# Mutating a nanobody against sigma C

The target is RNA polymerase factor sigma C from Bacillaceae, or possibly one domain of it.

Target sequence: MQEDVVGEMVISIDDIIDQYGEDVWKLVFSYVQQEAVADDLTQDIFIKVYKKMHTYQGSSTIRTWIWKIAINHCKDYLKSWYKRNVQVQEDWVFQSLRSEGSIEHQIVQNDEDQKLEQEVLLLPVKYREVIYLFYYEEQSVKDISLLLQLKENTVKTRLRRAKQLLKERLVEE

The binder is a 115-residue nanobody, numbered sequentially rather than by an antibody scheme.

Starting sequence: QLQLVESGGGLVQAGGSMRLSCAASRNIENYLMGWHRQAPGKQRELVAKIGDGETSYADSVKGRFTISRDNTKNTVYLQMNSLKVEDTAVYYCAAKLPPSTPSYWGQGTQVTVSS

The site on the target is mostly helical. It includes an aromatic stretch with W81 and Y82, a loop carrying W92 and F94, and a mixed hydrophobic and charged segment from E119 to R128. None of these binders has been made or assayed, so every structure and outcome is computed. Each variant is compared with its parent, the best design up to that point.

## N30D

Introduce N30D and predicted binding improves. In CDR1, both residues lie against target P124 and V125, hydrogen-bond to the V125 backbone, and bond to target Y82 through their own backbone. Since these contacts stay the same, the gain may come from placing a negative charge near target R128. This variant becomes the parent.

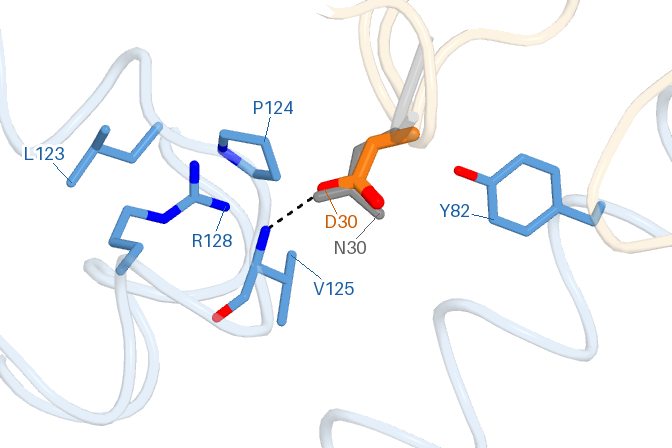
N30D, with the old side chain in gray, the new one in orange, and target residues including Y82, P124, V125 and R128 in blue. Only one of the repeated predictions is pictured each time, with dashes for its possible hydrogen bonds; the text counts only contacts that most of the models share.

## T101P

The T101P mutation severely compromises predicted affinity. T101 in CDR3 only grazes target Q34, yet the variant cannot be placed reliably on the target. Proline restricts the backbone and removes its amide hydrogen, so it may distort the loop. T101 stays.

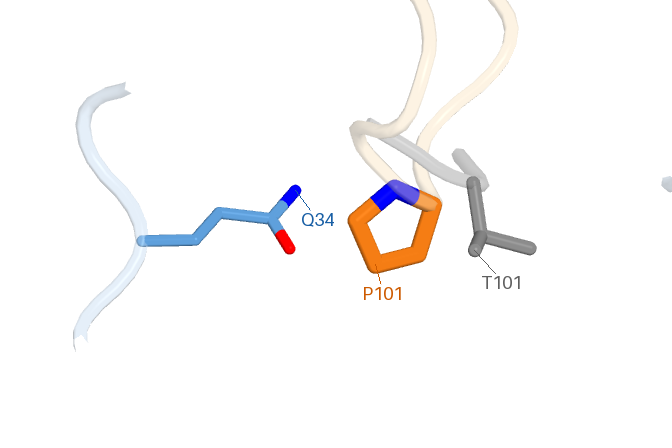
T101P near target Q34, with the variant overlaid on the parent's pose.

## D30L

Outcome of D30L: the modelled complex is strongly destabilized. Aspartate hydrogen-bonds to the backbone of target V125, whereas leucine leaves the binder without a dependable pose. A bulky nonpolar side chain cannot make that bond and probably suits this spot poorly. D30 stays.

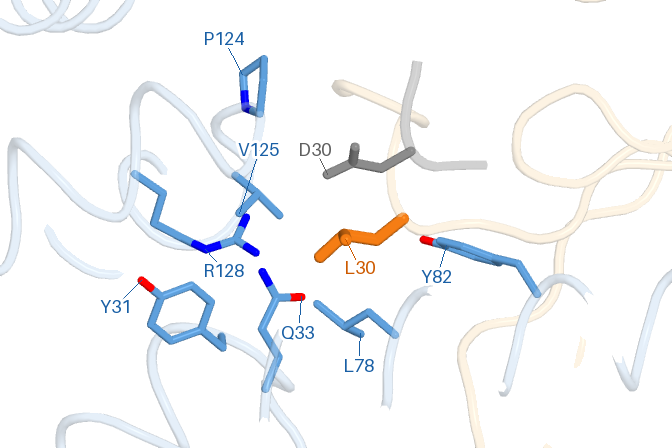
D30L with target residues including Y82, P124, V125 and R128.

## S103N

For S103N, the predicted verdict is a loss. Serine and asparagine at this CDR3 position both hydrogen-bond to the backbone of target V93, and binder K96 gains contact with target W81. The contacts do not explain the decline, and the mutation is dropped.

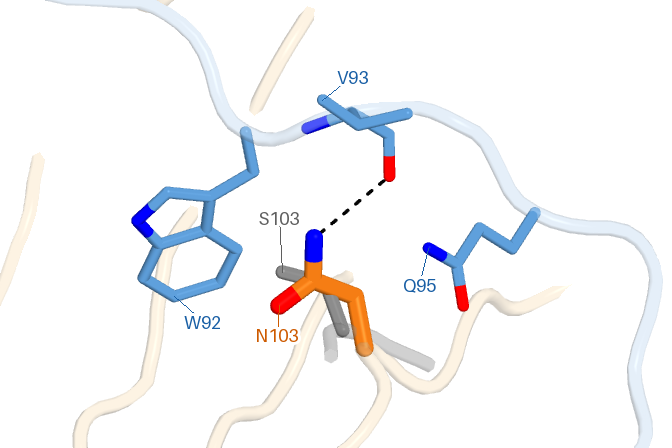
S103N beside target W92, V93 and Q95.

## L32Q

Flag on L32Q: a large predicted loss of affinity. L32 in CDR1 nestles among target W81, N85, V86 and W92, and with glutamine no trustworthy binding mode emerges. The likely cost is burying a polar amide in a largely hydrophobic pocket. L32 stays.

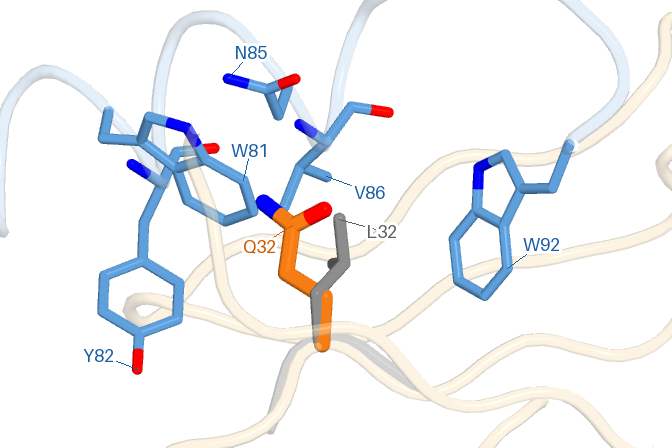
L32Q overlaid on the parent's pose, among target W81, Y82, N85, V86 and W92.

## E54L

Following E54L, computed binding is enhanced. In the parent, this CDR2 glutamate rests on target V86. Leucine keeps that contact and also reaches target K83. Valine and the hydrocarbon stem of lysine plausibly offer a better surface for a nonpolar side chain than for a carboxylate. The parent now carries N30D+E54L.

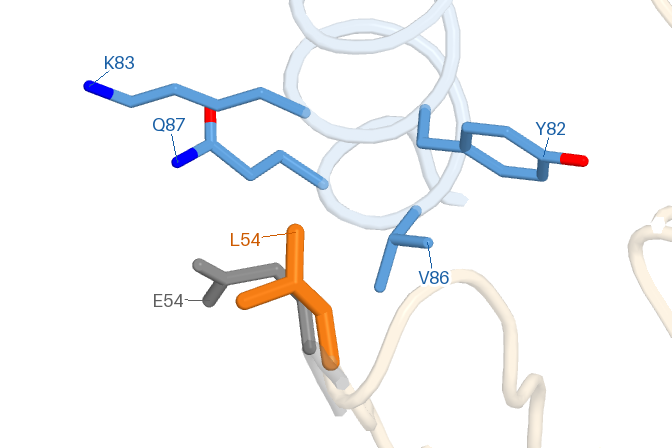
E54L with target Y82, K83, V86 and Q87.

## N27L+L97R+S103D

Introduce N27L+L97R+S103D and the result is better predicted binding. In CDR1, L27 keeps asparagine's contact with target P124 and adds target L165. In CDR3, L97 only skims target L121 and L122, whereas arginine hydrogen-bonds to their backbones and to target Q33, despite the like charge of target R128 nearby. D103 bonds to the backbone of target V93, which serine hardly reaches in this parent.

Added packing and added hydrogen bonds could both help, but their contributions cannot be separated. All three mutations pass into the parent.

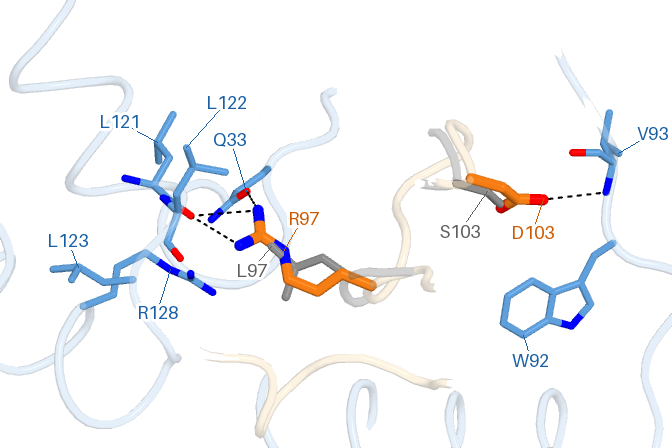
L97R and S103D with target residues including Q33, V93, L121, L122 and R128.

## L27N+K96P+R97L

The L27N+K96P+R97L combination sharply lowers expected affinity. No reliable pose remains. In the parent, L27 lies on target P124 and L165, R97 supplies hydrogen bonds, and K96 in CDR3 rests against target W81 and W92.

Positions 27 and 97 return to residues that earlier designs accommodate, so the proline is the main suspect, although it is not tested alone. The parent is kept.

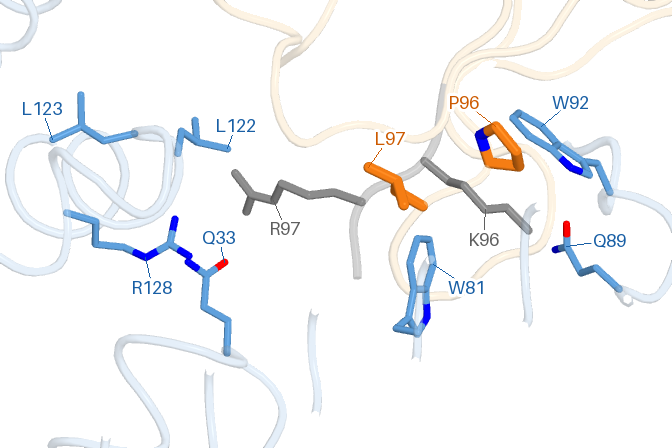
R97L and K96P overlaid on the parent's pose, near target Q33, W81, W92 and L122.

## K49Y

Outcome of K49Y: a less stable complex is predicted. K49 in CDR2 hydrogen-bonds to the backbone of target N85 and touches target V86 and W92. Tyrosine instead meets target V93 and F94, while binder R44 loses target F94 and binder A94 loses target W92. The ring's new packing apparently does not repay what is given up. K49 stays.

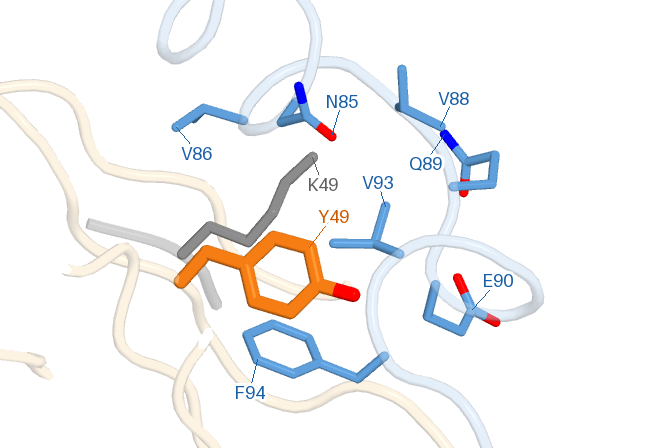
K49Y with target residues including N85, V86, V93 and F94.

## A95L

For A95L, the computed verdict is a large loss. A95 in CDR3 just brushes target W92, and leucine makes no consistent contact with the target. So small a change in contacts does not explain the result, though the extra bulk may disturb the base of the loop. A95 stays.

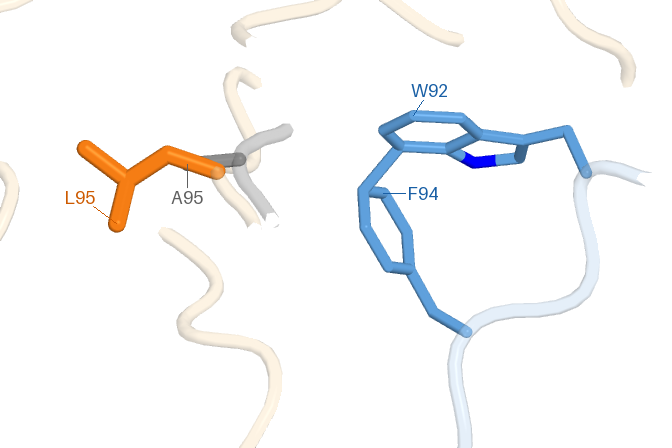
A95L near target W92 and F94.

## R26H

Flag on R26H: affinity is expected to fall. R26 in CDR1 forms a salt bridge with target E119 and leans on target L122 and R169. Histidine keeps the packing and hydrogen-bonds to E119 and R169, but the salt bridge is gone. That ion pair seems to be worth more than relief from the like charge of R169. R26 stays.

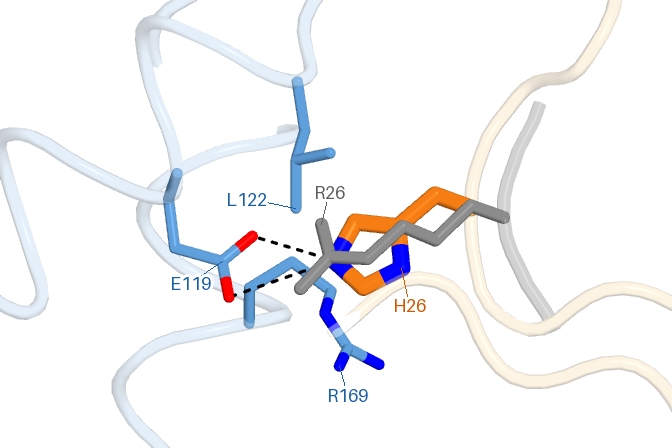
R26H with target E119, L122 and R169.

## L27Y+L54Y+R97F

Following L27Y+L54Y+R97F, modelled binding is greatly reduced. The tyrosines keep the leucines' target partners: P124 and L165 for position 27, and K83 and V86 for position 54. F97 makes only glancing contacts and loses arginine's hydrogen bonds to target Q33, L121 and L122. The salt bridge from binder D52 to target K79 also disappears.

The missing polar bonds are a plausible cause, but the tyrosines may contribute too. None of these mutations is kept.

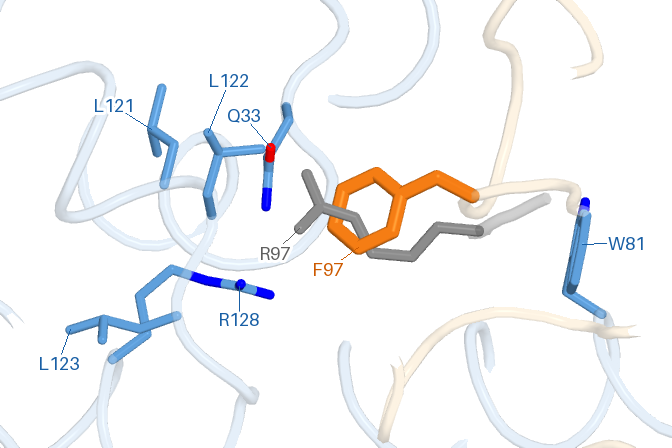
R97F with target residues including Q33, W81, L121, L122 and R128.

## D30I

Introduce D30I and predicted binding declines. Isoleucine keeps the main-chain bond to target Y82 and sits against target L122 and P124, but loses the bond to the target V125 backbone. Binder E29 also loses its salt bridge to target K126, and binder R97 its bond to L122. Extra nonpolar contact appears to be a poor trade for these interactions, and D30 stays.

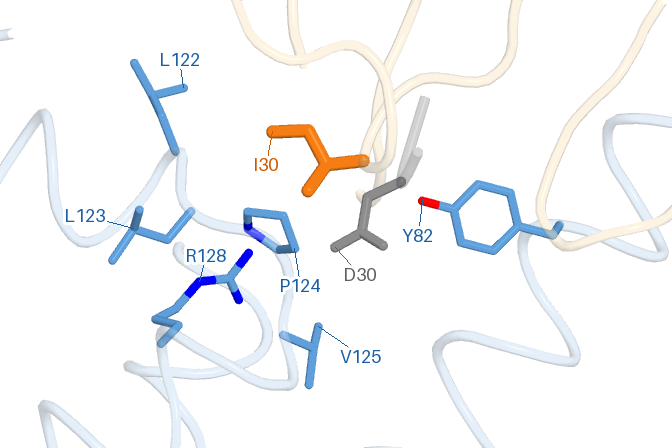
D30I with target residues including Y82, L122, P124 and V125.

## K96R

The K96R mutation leaves predicted affinity about the same. Both long, cationic side chains lie against target W81 and W92. Arginine adds a salt bridge to target E90, while binder R97 loses its bond to the backbone of target L122, and these changes may cancel. The parent keeps K96.

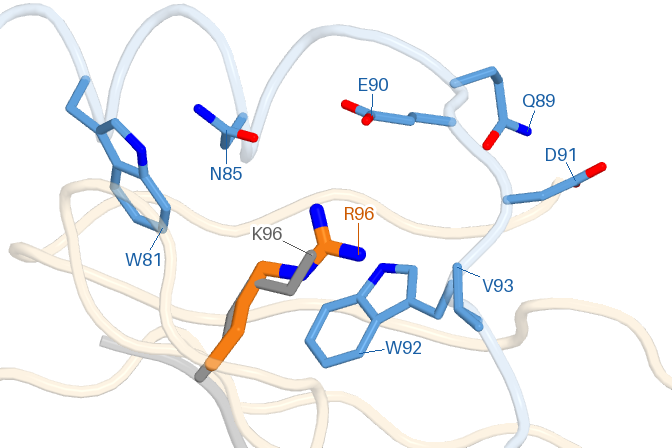
K96R with target residues including W81, E90 and W92.

## L32G

Outcome of L32G: the computed complex is far less stable. Leucine fills the space among target W81, N85, V86 and W92, whereas glycine makes only faint contact with target Y82 and W92. Binder D52 also loses its salt bridge to target K79. Together with L32Q, this suggests that the pocket needs both bulk and hydrophobicity. L32 stays.

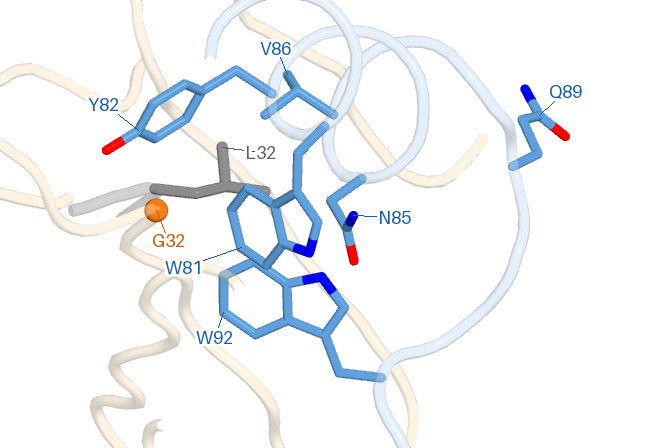
L32G among target residues including W81, Y82, V86 and W92.

## D30V

For D30V, the verdict is a loss in predicted binding. Valine retains the main-chain bond to target Y82 but gives up the contact with target P124 and the bond to target V125. The links from binder D52 to target K79 and from binder R97 to the target L122 backbone also go. As with leucine and isoleucine, the lack of a polar side chain is the likely problem. D30 stays.

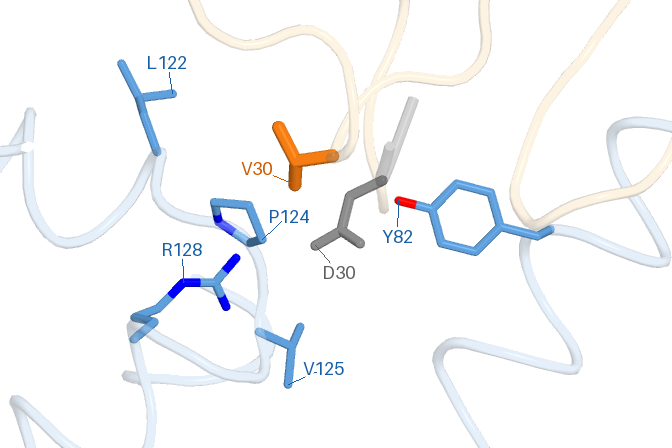
D30V with target Y82, L122, P124, V125 and R128.

## The resulting design

The best design carries N27L+N30D+E54L+L97R+S103D. It is predicted to bind far better than the starting nanobody, and its interface is modelled with confidence.

Final sequence: QLQLVESGGGLVQAGGSMRLSCAASRLIEDYLMGWHRQAPGKQRELVAKIGDGLTSYADSVKGRFTISRDNTKNTVYLQMNSLKVEDTAVYYCAAKRPPSTPDYWGQGTQVTVSS

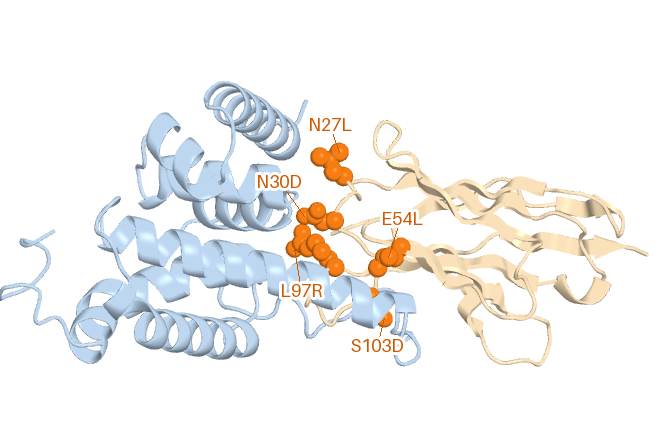
The whole final complex, with the target in pale blue, the binder in pale orange, and side chains that differ from the start as orange spheres.

## What this target wants from a binder

The predictions favor close packing around target W81 and W92, with leucine at binder position 32 and lysine or arginine at 96. They also favor leucine at 54, against target K83 and V86.

Around this core, they favor specific polar partners on the binder: aspartate at 30 for the target V125 backbone, arginine at 26 for target E119, and lysine at 49 for the target N85 backbone. Binder L27, R97 and D103 are supported as a set, adding hydrophobic contact and further bonds to the target's backbone.

The predictions argue against aliphatic residues at binder position 30, glutamine or glycine at 32, histidine at 26, tyrosine at 49 and asparagine at 103. Combinations containing K96P or R97F also fare badly. Leucine at 95 and proline at 101 are best avoided too, a reminder that a CDR3 position with little target contact is not necessarily free to change.